# Mutating a nanobody against a DUF982 protein

The target is a DUF982 domain-containing protein from Hyphomicrobiales.

Target sequence: MRDSWETPVKVMFNGDTRDSASTMDAADCVFSCCPEESGPVYDTAMRCFAEVFDERQSPTKARDAFVELIESSPSIEIVATR

Starting nanobody, numbered sequentially: QVQLVESGGGLVQAGGSLRLSCVVSGSIFGTYIIGWYRQAPGKQRELVAAIHYKGNTFYVDSVKGRFTISKDNAKKTVYLQMNSLKPEDTADYFCNLFISSSEGEAVWGQGTQVTVSS

Backbone model:
Amino acid sequence: MRDSWETPVKVMFNGDTRDSASTMDAADCVFSCCPEESGPVYDTAMRCFAEVFDERQSPTKARDAFVELIESSPSIEIVATR
Amino acid sequence: QVQLVESGGGLVQAGGSLRLSCVVSGSIFGTYIIGWYRQAPGKQRELVAAIHYKGNTFYVDSVKGRFTISKDNAKKTVYLQMNSLKPEDTADYFCNLFISSSEGEAVWGQGTQVTVSS
């Protein structure tokens, strides 16, 4: 399955916006924006990303996990289309 | 095509330490997240730790405080320092890039076996 999301996720962190349109984008975003994150939602997202790269998980599931992580984080917001 | 070669495994008593190495072939080492995975007999391969090309790290809860992932860019090598080893850490250990099949293709190495005796 291609690692490309039909609907990108736009987030804001420290006044900067980012678009994540793939599991690779999401993993990069989490490492960059969530350096001190922990807990079940964070662990689930990271393991889900790794499963996509091991070709055992769909990119759609990774997108869902990424959205849940962002929604649970007080420092990061999902941003509507600019 | 990227090749990854794992080494450093062995038999060790519980409480002991090992350091695993992952040598990454090619010039793309510094642009990808690299993960260490493990696979115990009869189980699926699971992420253990990962390192971002800017240095940030991730660990699964079961290894936090015991394992340290690091890298040496000059040697194109990623390390996994494993301390306070437990019998449940027994597995084949693999490294690989966080790379989608649409971006290119990394081939899993043969891995390196870690056996922790009690």

All structures and binding changes here are computational predictions, not measurements.

## Round 1: F58I and E103F

What do F58I in CDR2 and E103F in CDR3 do? Predicted affinity decreases sharply. Binder Phe58 originally lies against target Phe31, Tyr42 and Met46, while binder Glu103 touches target Met24. The mutant cannot be placed reliably, so the loss of an aromatic ring from that patch is only a possible cause.

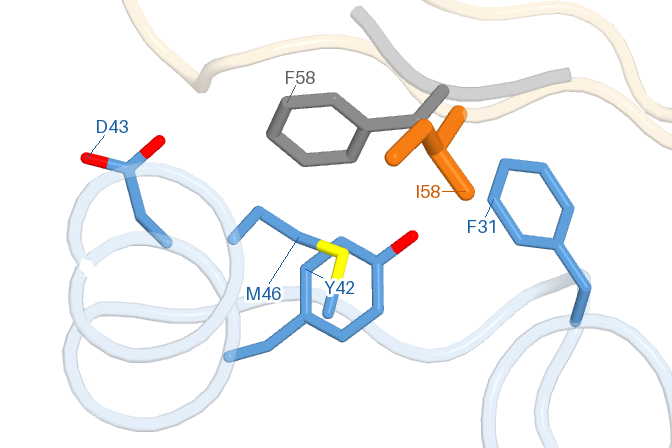
F58I near target Phe31, Tyr42 and Met46, with the old side chain gray, the new one orange and target residues blue. The close-ups each come from a single predicted structure, whose polar contacts are dashed; the description keeps to bonds found in a majority of the models.

## Round 2: F98I and G104S

How does CDR3 take F98I with G104S? The mutant is expected to be a much weaker binder, and its docking is uncertain. Binder Phe98 covers target Ala27, Ala50 and Phe53, a surface isoleucine may fill poorly. Binder Gly104 has no lasting contact, though replacing it could alter the loop.

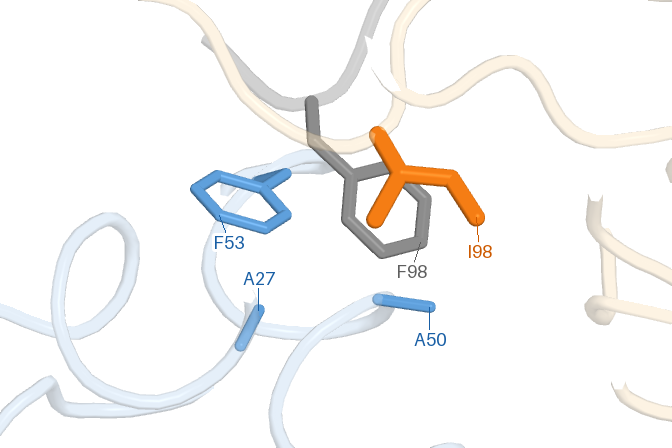
F98I beside target Ala27, Ala50 and Phe53.

## Round 3: F58Y and F98L

What about F58Y with F98L? The pair is expected to reduce affinity. Binder Tyr58 keeps the ring's contacts and adds a hydrogen bond to target Asp43. Binder Leu98, however, gives up target Ala27 and Phe53 while picking up Phe31, an exchange that may outweigh the new bond.

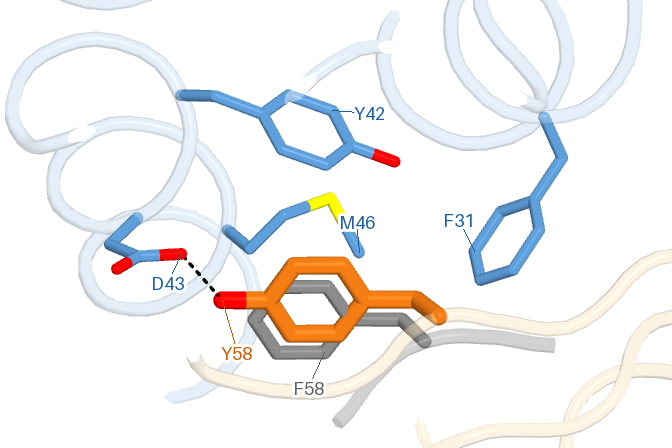
F58Y among target Phe31, Tyr42, Asp43 and Met46.

## Round 4: I33M and F98S

What happens when I33M in CDR1 accompanies F98S? Predicted affinity decreases. Binder Met33 trades target Ala27 for Met24 and Phe53, while binder Ser98 retains only target Phe53. A small polar serine probably covers this hydrophobic surface poorly.

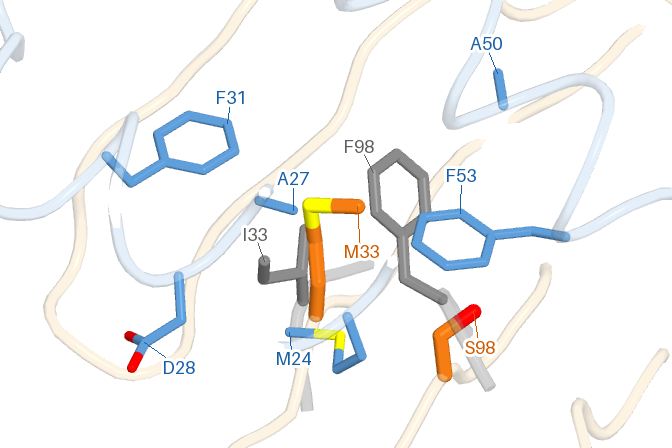
I33M and F98S with target Met24, Ala27, Phe31, Ala50 and Phe53.

## Round 5: F29S and T31I

How do F29S and T31I, both in CDR1, fare? They are expected to enhance affinity, and this design becomes the running best. Binder Ile31 meets target Met24 and Asp28, where threonine had no stable partner. That added surface may help, but binder position 29, which makes no steady contact before or after, could also matter through loop shape.

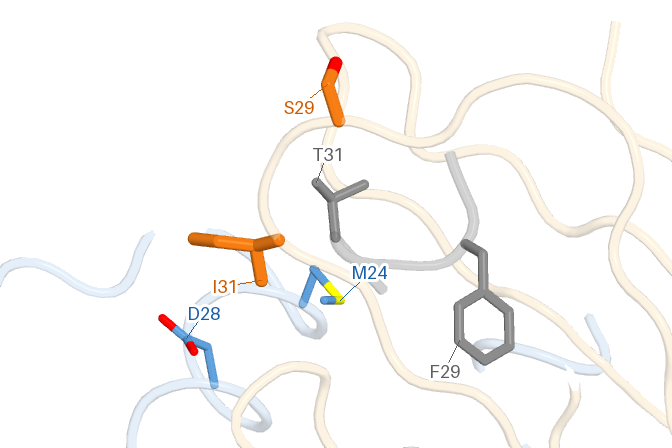
T31I and F29S with target Met24 and Asp28.

## Round 6: F58Y and F98L

What do F58Y and F98L do on this new background? Predicted affinity decreases steeply. Binder Tyr58 again bonds to target Asp43, but the nanobody shifts, and its residues 31, 33 and 98 all lose target Met24. Binder Ile99 picks up that methionine, apparently without making up the loss.

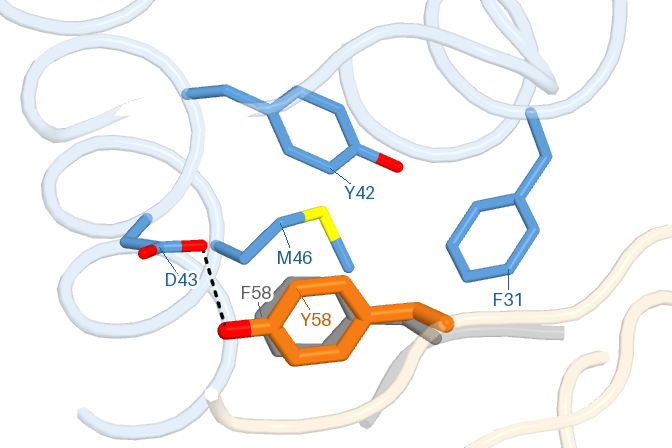
F58Y beside target Phe31, Tyr42, Asp43 and Met46.

## Round 7: A50G and N56L

How does CDR2 respond to A50G and N56L? A far weaker binder is expected, with no dependable placement. In the running best, binder Ala50 grazes target Phe31 and binder Asn56 hydrogen-bonds to that residue's backbone. Leucine's side chain cannot make this bond, and glycine may loosen the strand.

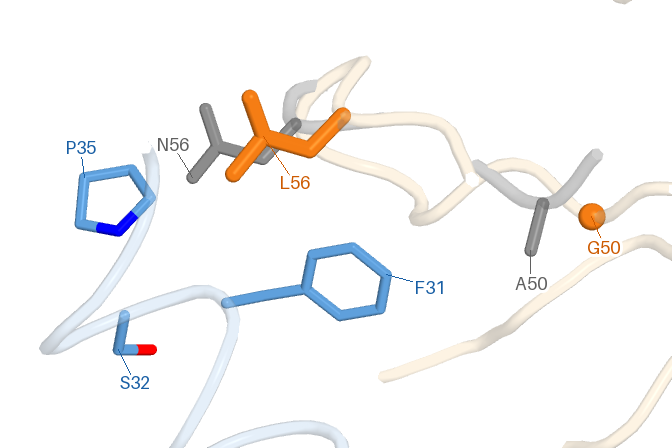
N56L and A50G near target Phe31, Ser32 and Pro35.

## Round 8: H52T and N56F

And H52T with N56F, also in CDR2? These are expected to reduce affinity greatly. No trustworthy complex emerges, but the mutations remove binder His52, which bonds to target Asp28 and leans on target Phe31, along with binder Asn56. Losing both polar anchors is a plausible explanation.

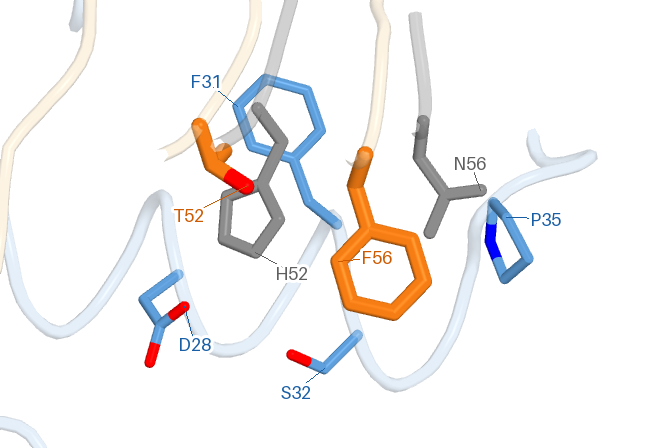
H52T and N56F near target Asp28, Phe31 and Pro35.

## Round 9: I31T and F58Y

What comes of I31T plus F58Y? Predicted affinity is essentially unchanged, so the running best stays. Binder Thr31 touches target Met24 and Asp28 as isoleucine does, suggesting these contacts do not require isoleucine. Binder Tyr58 adds its bond to target Asp43, with no net gain for the pair.

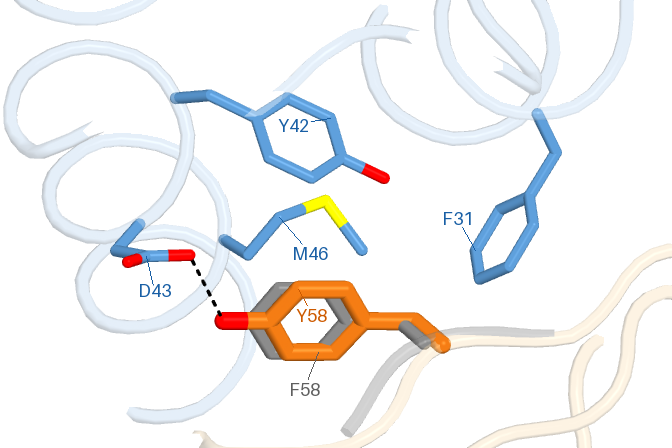
F58Y with target Phe31, Tyr42, Asp43 and Met46.

## Round 10: F98L and S100K

What if F98L comes with S100K in CDR3? Predicted affinity increases, and both are carried forward. Binder Leu98 preserves the contacts with target Met24 and Phe53. Binder Lys100 keeps serine's contact with target Met24 and adds salt bridges to Asp25 and Asp28, despite approaching the target's positive Arg18. Charge pairing is a likely contributor, though neither mutation is tested alone.

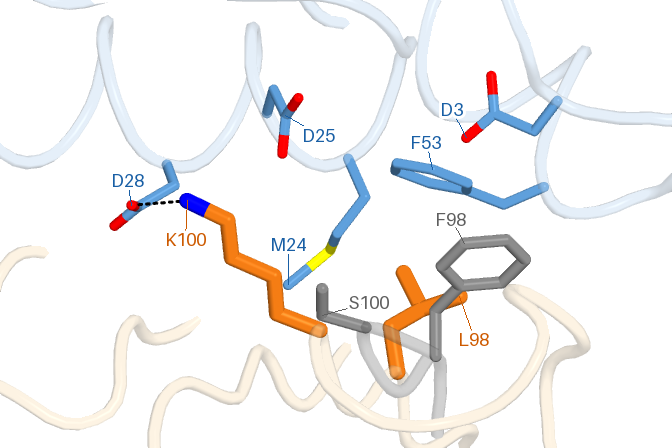
S100K and F98L with target Met24, Asp25, Asp28 and Phe53.

## Round 11: F58Y and G104L

How does F58Y combine with G104L in CDR3? The result is expected to be a stronger binder and becomes the running best. Where glycine had no steady partner, binder Leu104 nestles against target Met1, Asp3, Met24 and Phe53, its backbone bonding to that of Met1. Binder Tyr58 bonds to target Asp43, while binder Lys100 loses its bridge to target Asp28 and leaves Arg18 behind. The leucine's broad contact may explain the gain, though tyrosine could contribute.

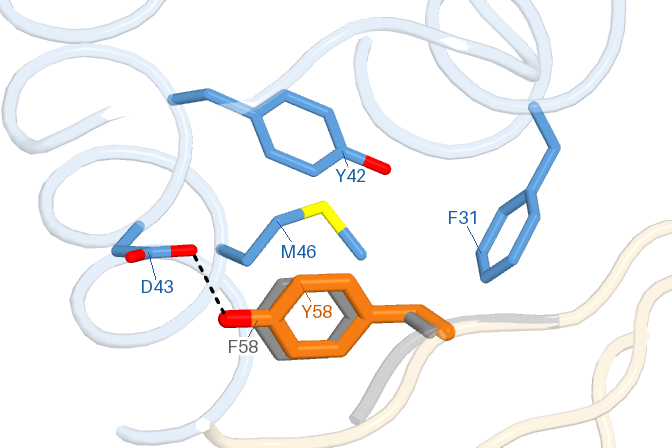
F58Y next to target Phe31, Tyr42, Asp43 and Met46.

## Round 12: I33W and N56R

What do the larger side chains of I33W and N56R bring? Predicted affinity decreases sharply. Binder Trp33 leaves isoleucine's site on target Met24, Ala27 and Phe31 for Ala50 and Phe53. Binder Arg56 keeps the bond to the target backbone, but the nanobody moves and its Lys100 loses the bridge to target Asp25. Tryptophan may be too bulky here.

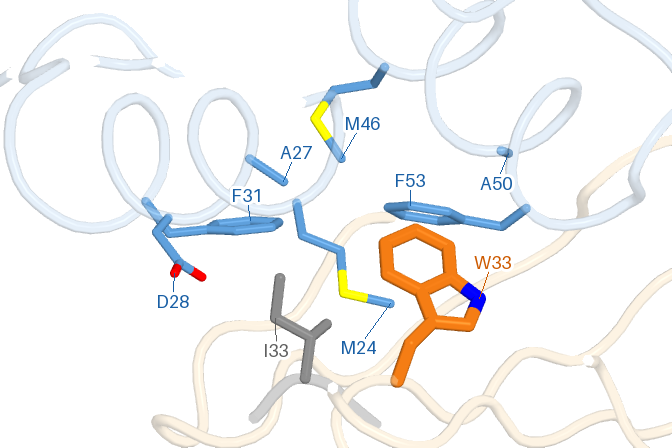
I33W with target Met24, Ala27, Phe31, Ala50 and Phe53.

## Round 13: A50V and A106W

What about A50V in CDR2 and A106W in CDR3? They are expected to reduce affinity. Binder Val50 and Trp106 turn glancing contacts with target Phe31 and Met1, respectively, into fuller ones. Meanwhile binder Leu104 loses target Met1 and Phe53, suggesting that tryptophan competes with it for space.

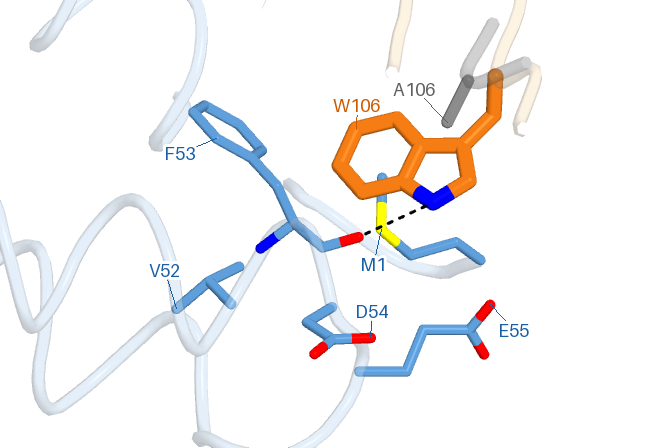
A106W near target Met1, Val52 and Phe53.

## Round 14: I33M and L98I

How do the hydrophobic swaps I33M and L98I play out? The design is expected to be a much weaker binder. Both positions lose target Met24, and binder Met33 also exchanges target Ala27 for Phe53. The binder's Asn56 hydrogen bond and Lys100 salt bridge disappear too, so side-chain shape here seems to position the polar contacts.

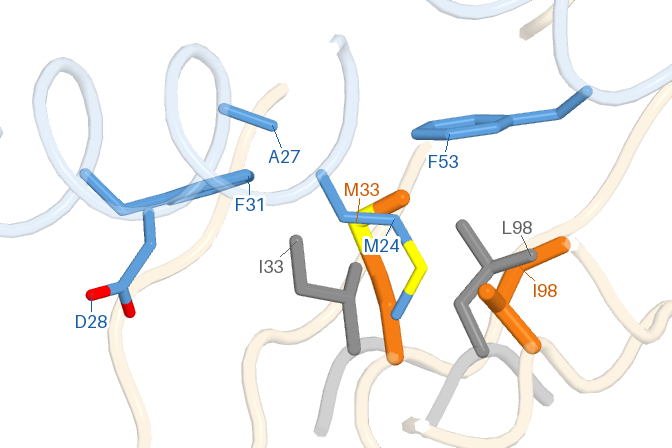
I33M and L98I with target Met24, Ala27, Phe31 and Phe53.

## Round 15: Y53E and L98M

What follows from Y53E in CDR2 with L98M? Predicted affinity decreases. Binder Met98 holds target Phe53 but loses Met24. Binder Tyr53 only brushes target Asp28, and the glutamate replacing it finds no partner, perhaps because the two acids repel.

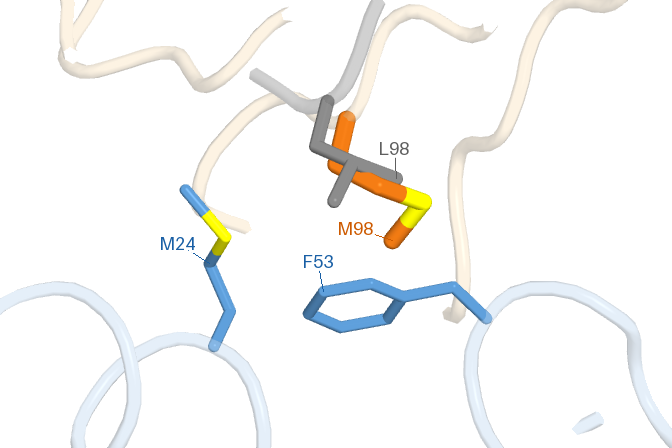
L98M beside target Met24 and Phe53.

## Round 16: I31T and I99L

Where do I31T in CDR1 and I99L in CDR3 lead? Predicted affinity holds about level, and neither is kept. Either residue at binder position 31 touches target Asp28, and neither at position 99 steadily engages the target.

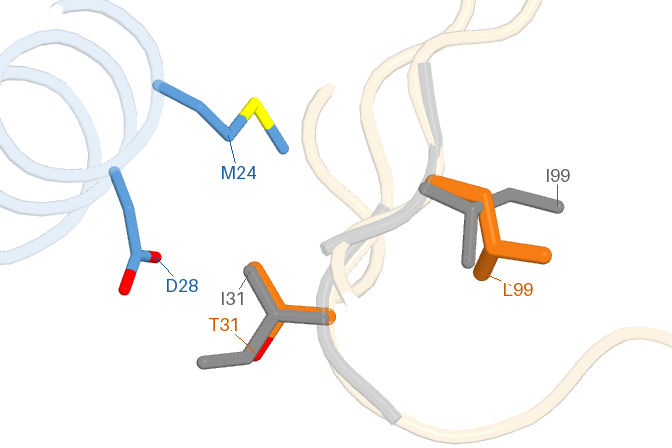
I31T and I99L with target Met24 and Asp28.

## Round 17: T57A and K100D

What is the effect of T57A in CDR2 with K100D? The pair is expected to reduce affinity. Binder position 57 skims target Phe31 either way. Binder Asp100 puts a negative charge beside target Asp25, where lysine made a salt bridge, so repulsion is the likely cost.

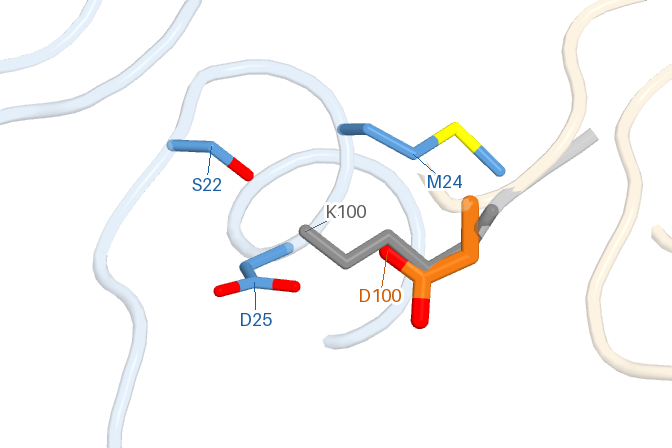
K100D near target Ser22, Met24 and Asp25.

## What this target wants

The best design overall comes from round 11. It carries F29S, T31I, F58Y, F98L, S100K and G104L, and is expected to be a much stronger binder than the starting nanobody.

Its sequence: QVQLVESGGGLVQAGGSLRLSCVVSGSISGIYIIGWYRQAPGKQRELVAAIHYKGNTYYVDSVKGRFTISKDNAKKTVYLQMNSLKPEDTADYFCNLLIKSSELEAVWGQGTQVTVSS

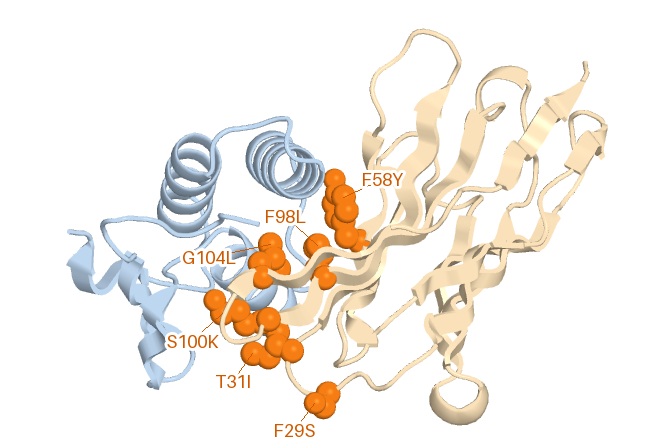
The whole complex, with the target pale blue, the binder pale orange and mutated side chains as orange spheres.

The predictions favor well-fitted hydrophobic side chains over target Met24, Ala27, Phe31 and Phe53, supplied by binder Ile33, Leu98 and Leu104. Leucine at 98 depends on context, replacing phenylalanine favorably only when Lys100 arrives with it. They also favor an aromatic ring at binder position 58, against target Phe31, Tyr42 and Met46, while binder position 31 appears to accept isoleucine or threonine.

Around that core, the favored design pairs binder Lys100 with target Asp25, binder His52 with target Asp28, and binder Asn56 with the backbone of target Phe31. Framework contacts, including the salt bridge from binder Arg45 to target Asp54, persist but are untested.

Because mutations come in pairs, the warnings are inferences. The predictions argue against an acid at binder position 100, tryptophan at 33 or 106, hydrophobic replacements for binder Asn56, and swaps at 33 or 98 that give up target Met24.